# Side-chain changes in a minibinder designed against a Salinibacterium acyl-CoA thioesterase

The starting design, a 68-residue minibinder, was modelled with two helices and their connecting loop against its target, an acyl-CoA thioesterase from Salinibacterium. All structures and outcomes here were computed, and none was measured experimentally.

Target sequence: MPGTYVVVVPLRWSDVDVNGHVNNARVATLLEEARVSWRSNAVIIDGIDSFGRSPFVASATTNYRRPVEYGSEFVVDVSIRAVGTSSYTMGFVARQSGQVVIDGSTVMVVVDDSGASRPLDQTERDYLERWAATGD

Starting binder sequence: DDGMTKEEKAEKIFEDNFDEYIDQVERASKRVPRLLEKGIVTLDMALQMFKDIYDNFVYNVREEAKAL

The binder's first helix and loop lay over target Val43, Ile44 and Ile45, with Arg27 and Arg31 forming salt bridges to target Asp46 and Asp49, respectively. The second helix ran from that hydrophobic patch to target strand residues Val6, Val8 and Val75.

Each trial modified the running best and was compared with it. Residues belong to the binder unless marked as the target's.

## Trial 1. p.Arg31Asn

Arg31, in the first helix, hydrogen-bonded to the backbone of target Val43 and Ile44 and paired with target Asp49. Asparagine was predicted to improve binding and entered the running best. It kept the bond to target Ile44, while Arg34 took over the salt bridge and Ile53 packed against target Ile45. The shorter side chain may have made room for Arg34.

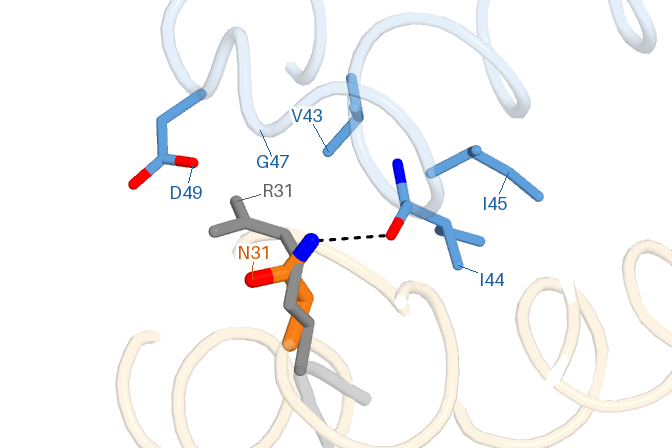
p.Arg31Asn near target Val43, Ile44 and Asp49, with the old side chain gray, the new one orange and target residues blue. The close-ups each come from a single predicted structure, whose polar contacts are dashed; some don't hold up in repeat predictions, and the text doesn't count them.

## Trial 2. p.Ile40Asn

Ile40, in the loop, rested against target Asp49. The variant was predicted to bind far more weakly. Asn40 gained a hydrogen bond to that residue's backbone, which apparently could not replace isoleucine's nonpolar packing.

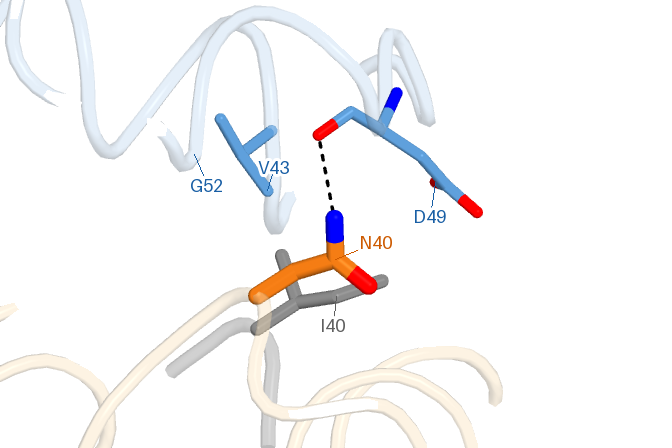
p.Ile40Asn beside target Val43, Asp49 and Gly52.

## Trial 3. p.Asp52Pro/p.Asp55Phe/p.Arg62Ser

Along the second helix, Asp52 hydrogen-bonded to target Ser37, Asp55 grazed target Val8, and Arg62 paired with target Glu73. The combination came out far behind in the prediction. Pro52 and Phe55 packed against target Ser37 and Pro10, respectively, but the hydrogen bond and salt bridge disappeared. Proline may also have distorted the helix, although no change was isolated.

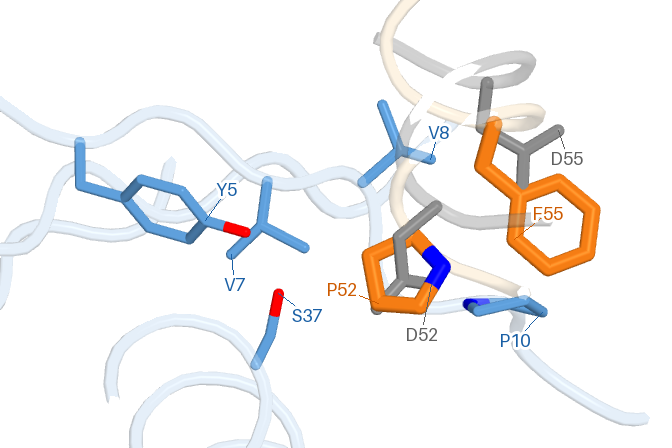
p.Asp52Pro and p.Asp55Phe near target Val8, Pro10 and Ser37.

## Trial 4. p.Ile40Lys

This change put a positive charge where Ile40 leaned on target Asp49. Lysine was expected to reduce affinity sharply. It only brushed target Asp49 and Gly52, forming no salt bridge. Together with the asparagine result, this suggested that the position needed hydrophobic bulk.

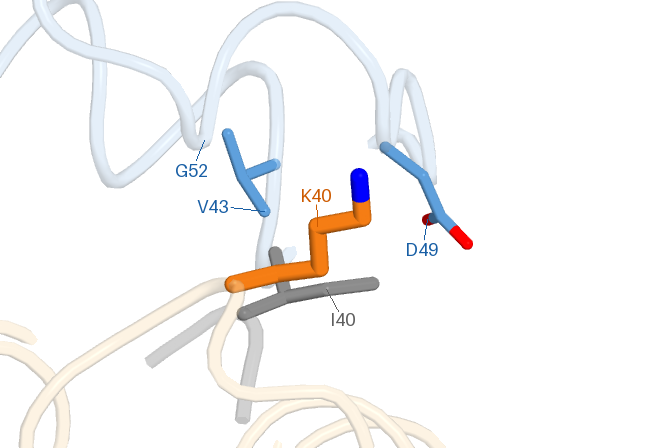
p.Ile40Lys beside target Asp49 and Gly52.

## Trial 5. p.Arg27Glu

Arg27, in the first helix, lay against target Ile45 and paired with target Asp46. Reversing its charge was predicted to impair binding severely. Glu27 kept the packing but lost the salt bridge, and probably repelled the aspartate.

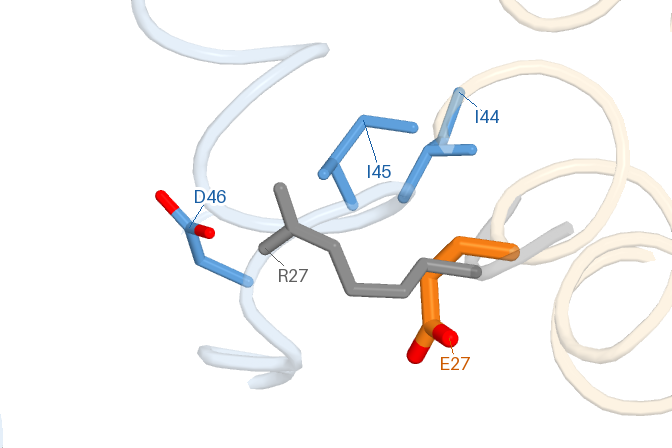
p.Arg27Glu near target Ile45 and Asp46.

## Trial 6. p.Arg34Val

Arg34 supplied the first helix's salt bridge to target Asp49. The valine variant was far inferior by the score. Val34 made no lasting target contact, and Ile53 slipped off target Ile45. Valine lacks both charge and reach, and its poor helix propensity may have added to the cost.

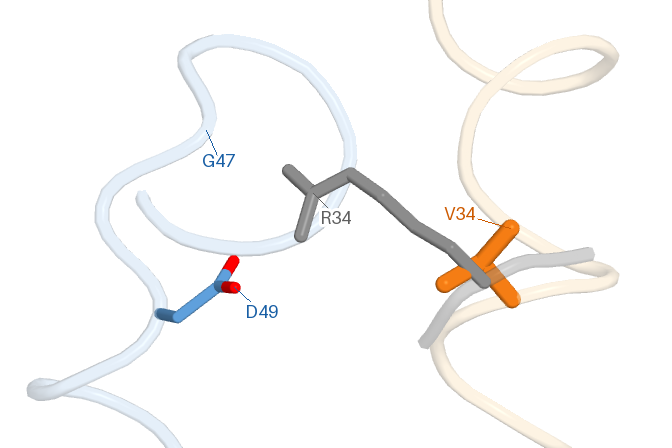
p.Arg34Val with target Gly47 and Asp49.

## Trial 7. p.Asn31Gln/p.Leu35Ala/p.Arg62Tyr

Asn31 bonded to the backbone of target Ile44, Leu35 covered target Val43 and Ile44, and Arg62 paired with target Glu73. Changing all three was expected to reduce affinity greatly. The binder could not be placed reliably, so new contacts were unknown. Lost hydrophobic cover at position 35 was one plausible cause.

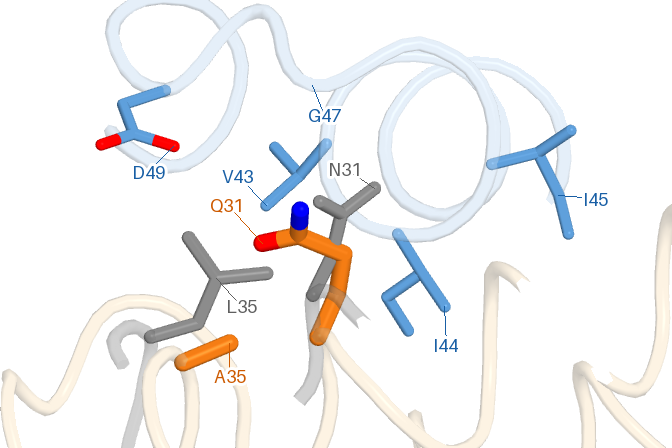
p.Asn31Gln and p.Leu35Ala near target Val43, Ile44 and Ile45.

## Trial 8. p.Arg34Gln

Glutamine offered a neutral, polar substitute for Arg34, the partner of target Asp49. Binding was predicted to weaken. Gln34 found no stable contact, and Ile53 again left target Ile45. The penalty was smaller than with valine, perhaps because glutamine suits helices better, but both results pointed to the salt bridge.

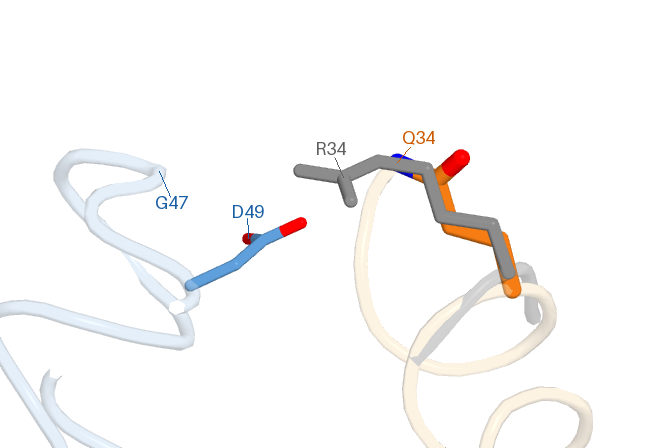
p.Arg34Gln with target Gly47 and Asp49.

## Trial 9. p.Arg27Gln

Here the arginine touching target Ile45 and Asp46 was neutralized. The variant came out behind in the prediction. Gln27 still packed against target Ile45 but formed no salt bridge. The milder loss than with glutamate fitted a preference for positive over neutral over negative charge.

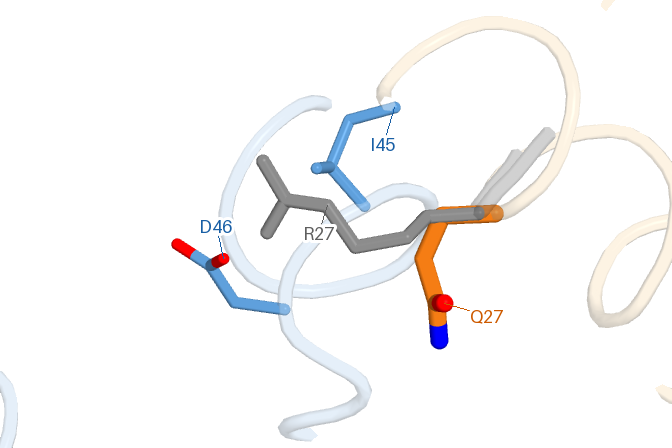
p.Arg27Gln near target Ile45 and Asp46.

## Trial 10. p.Ala28Gln

Ala28, in the first helix, made only glancing contact with target Ile44 and Ile45. Glutamine was predicted to impair binding severely. No dependable binding arrangement emerged, possibly because a longer, polar side chain could not fit against these isoleucines.

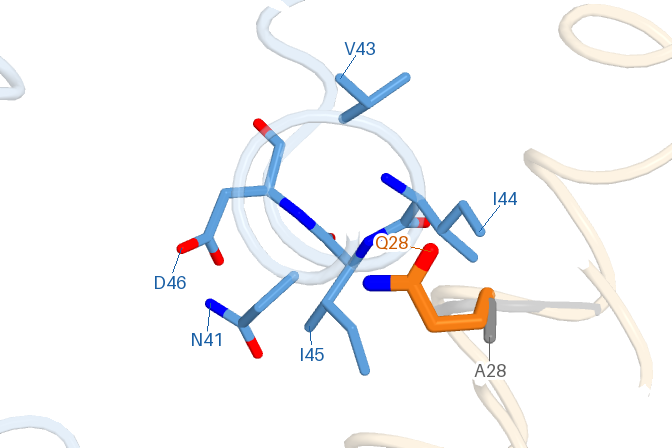
p.Ala28Gln laid onto the earlier design's pose, near target Ile44 and Ile45.

## Trial 11. p.Asn56Ala

Asn56, in the second helix, hydrogen-bonded to the backbone of target Val6. The alanine variant was predicted to bind more tightly and became the running best. Ala56 only skimmed target Val6, but Asp55 now packed against target Val8. A small, helix-favoring residue may have seated the helix better, outweighing the lost bond.

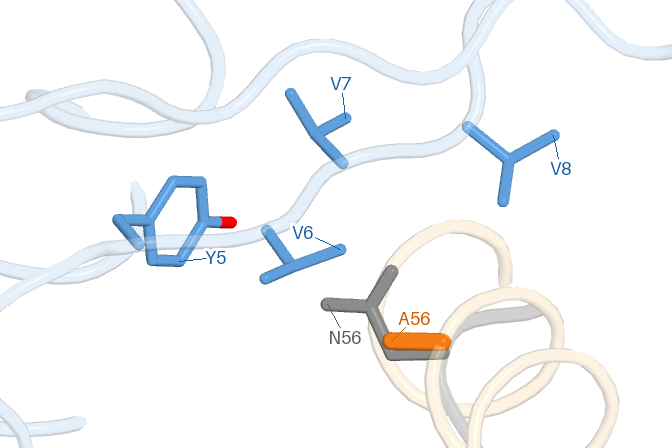
p.Asn56Ala beside target Val6 and Val8.

## Trial 12. p.Ala28Ile/p.Leu35Tyr/p.Met49Phe

Ala28 grazed target Ile44 and Ile45, Leu35 covered target Val43 and Ile44, and second-helix Met49 contacted target Ser40, Asn41, Ile44 and Ile45. The bulkier set was inferior by the score. Ile28 packed against target Ile44, Tyr35 added hydrogen bonds to target Asp49 and the Val43 backbone, and Phe49 kept methionine's partners. However, Arg27 and Arg34 lost their salt bridges, suggesting that the combined bulk shifted the first helix.

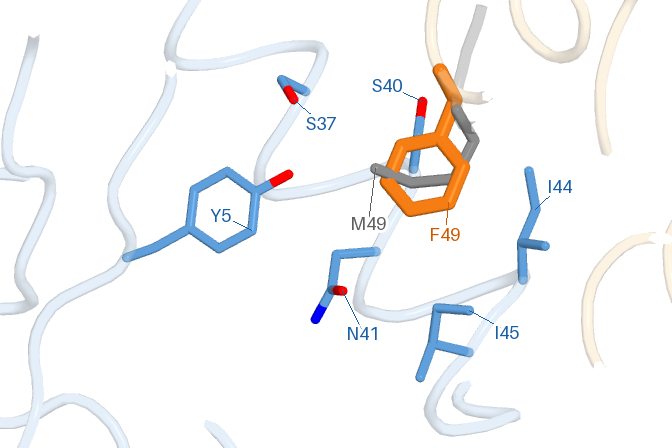
p.Met49Phe against target Ser40, Asn41, Ile44 and Ile45.

## Trial 13. p.Asp52Gln

Asp52 hydrogen-bonded to target Ser37. Glutamine was expected to reduce affinity. The bond survived, but Asp55 lost its packing against target Val8, so the longer side chain may have nudged the helix away from the strand.

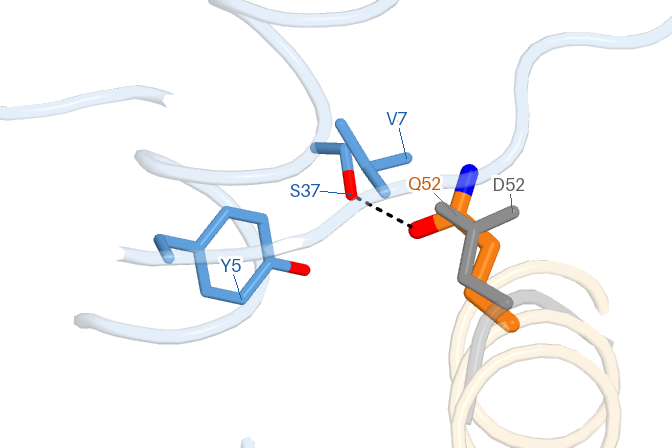
p.Asp52Gln near target Tyr5, Val7 and Ser37.

## Trial 14. p.Ala56Ser

Ala56 lightly touched target Val6. Adding a hydroxyl was predicted to impair binding. Ser56 held no persistent contact, and Asp55 came off target Val8. Like asparagine, serine is more polar and less helix-favoring than alanine, and either property could explain the result.

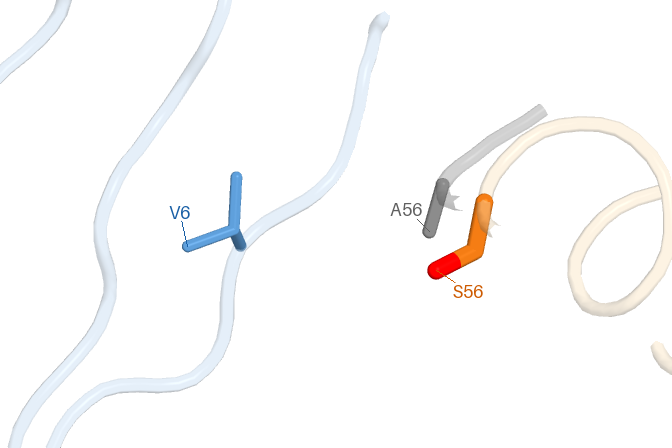
p.Ala56Ser beside target Val6.

## Trial 15. p.Tyr59Leu

Tyr59, in the second helix, spanned target Val6, Val8 and Val75. With leucine, the design was predicted to bind more weakly. Leu59 retained target Val8 and Val75 but missed Val6, and distant Gln24 lost contact with target Ile45. Leucine was probably too small to cover the valine cluster.

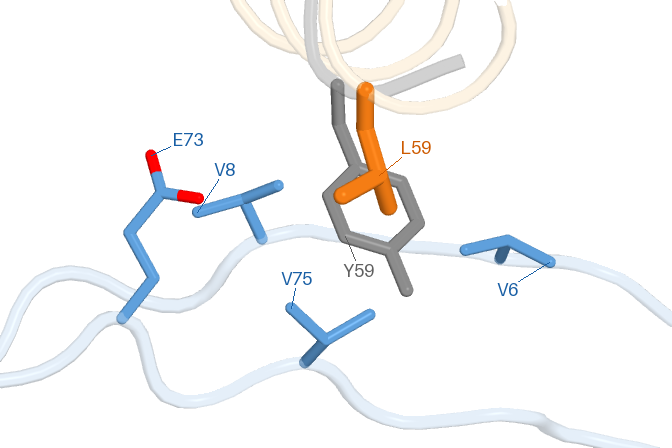
p.Tyr59Leu over target Val6, Val8 and Val75.

## Trial 16. p.Val32Ile/p.Asp52Ala/p.Tyr59Phe

Val32 brushed target Ile44, Asp52 bonded to target Ser37, and Tyr59 covered the target's valine cluster. In the prediction, this variant came out far behind. Ile32 packed against target Ile44, but Ala52 lost its contact and Phe59 kept only target Val8. The second helix's losses probably dominated, though individual effects were unresolved.

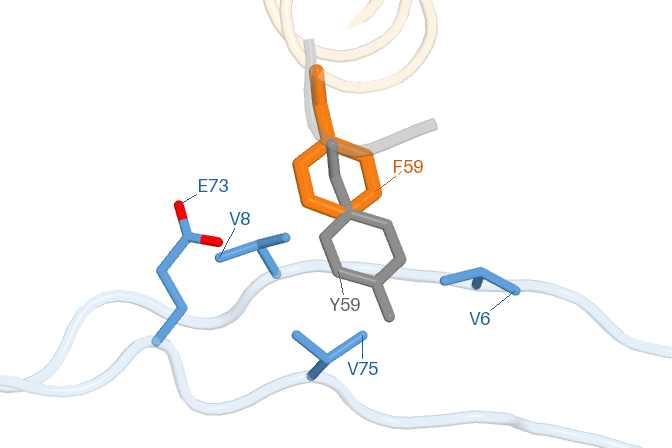
p.Tyr59Phe over target Val6, Val8 and Val75.

## Trial 17. p.Asn17Trp/p.Ala46Val/p.Ile53Ala

First-helix Asn17 had no regular target contact, while second-helix Ala46 and Ile53 now only grazed target Ile44 and Ile45, respectively. The combination was expected to enhance affinity and became the running best. Trp17 and Ala53 made no sustained contact, and Val46 remained marginal. Elsewhere, Ala28 packed against both target isoleucines and Asn31 added a bond to the target Ile45 backbone. The effect seemed indirect, perhaps a closer fit of the first helix, and could not be credited to one change.

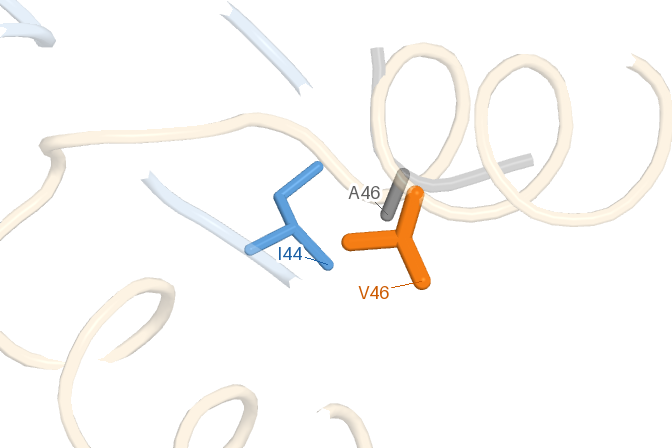
p.Ala46Val beside target Ile44.

## Trial 18. p.Leu35Ile

Leu35 sat against target Val43 and Ile44. Isoleucine left predicted binding essentially unchanged, and leucine was retained. Ile35 touched the same residues, suggesting that hydrophobicity and size mattered more than branching.

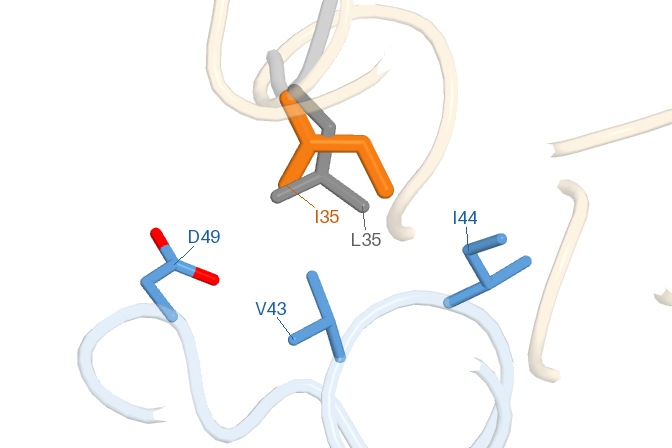
p.Leu35Ile against target Val43 and Ile44.

## Trial 19. p.Arg27Ser/p.Asn31Leu/p.Val46Glu

Arg27 contacted target Ile45 and Asp46, Asn31 bonded to the backbone of target Ile44 and Ile45, and Val46 skimmed target Ile44. These changes were predicted to impair binding greatly. The position of the binder became uncertain. Removing the salt-bridging and hydrogen-bonding groups, or adding charge beside the hydrophobic patch, could each have contributed.

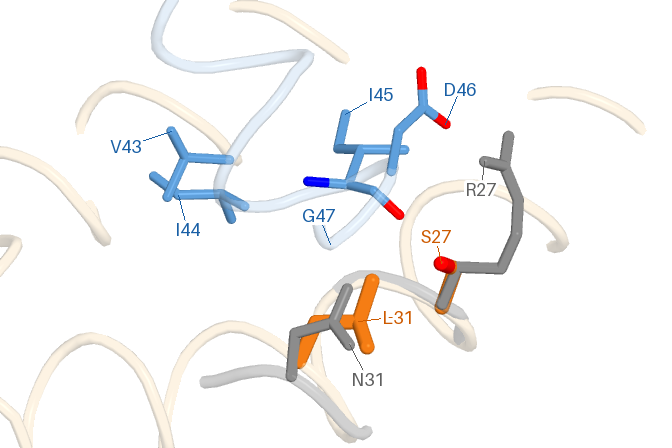
p.Arg27Ser and p.Asn31Leu laid onto the earlier design's pose, near target Ile44, Ile45 and Asp46.

## The final design and the target's preferences

The best design overall came from trial 17 and carried p.Asn17Trp/p.Arg31Asn/p.Ala46Val/p.Ile53Ala/p.Asn56Ala. It was far superior to the start by the score, with a confidently modelled interface.

Final binder sequence: DDGMTKEEKAEKIFEDWFDEYIDQVERASKNVPRLLEKGIVTLDMVLQMFKDAYDAFVYNVREEAKAL

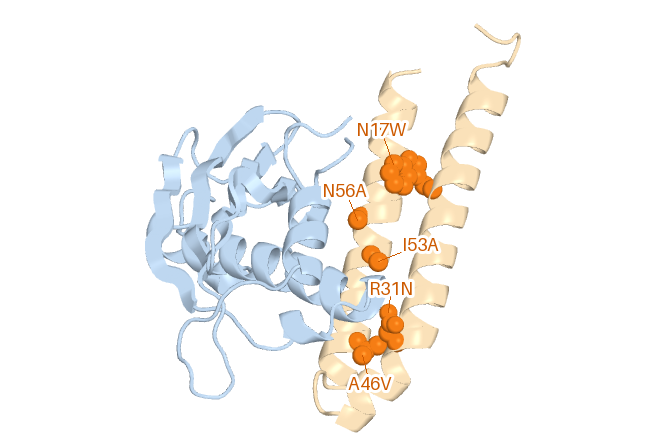
The final complex, with the target pale blue, the binder pale orange and side chains differing from the start as orange spheres.

Around target Val43, Ile44 and Ile45, the predictions favored close nonpolar cover, with alanine at 28 and leucine or isoleucine at 35, alongside Val41 and Met49. Asn31 supplied hydrogen bonds to the backbone there. The neighboring target aspartates favored positive partners: Arg27 for Asp46 and Arg34 for Asp49, which also paired with Lys38 in the final model. Position 40 favored isoleucine despite its acidic neighbor.

Along the second helix, the predictions favored aspartate at 52 for target Ser37, alanine at 56, and tyrosine at 59 across the target valines. Arg62 paired with target Glu73 but was never changed alone.

The predictions argued against removing the charge at 27 or 34, placing polar residues at 28, 40 or 56, shrinking Tyr59, or enlarging several side chains around the hydrophobic patch at once.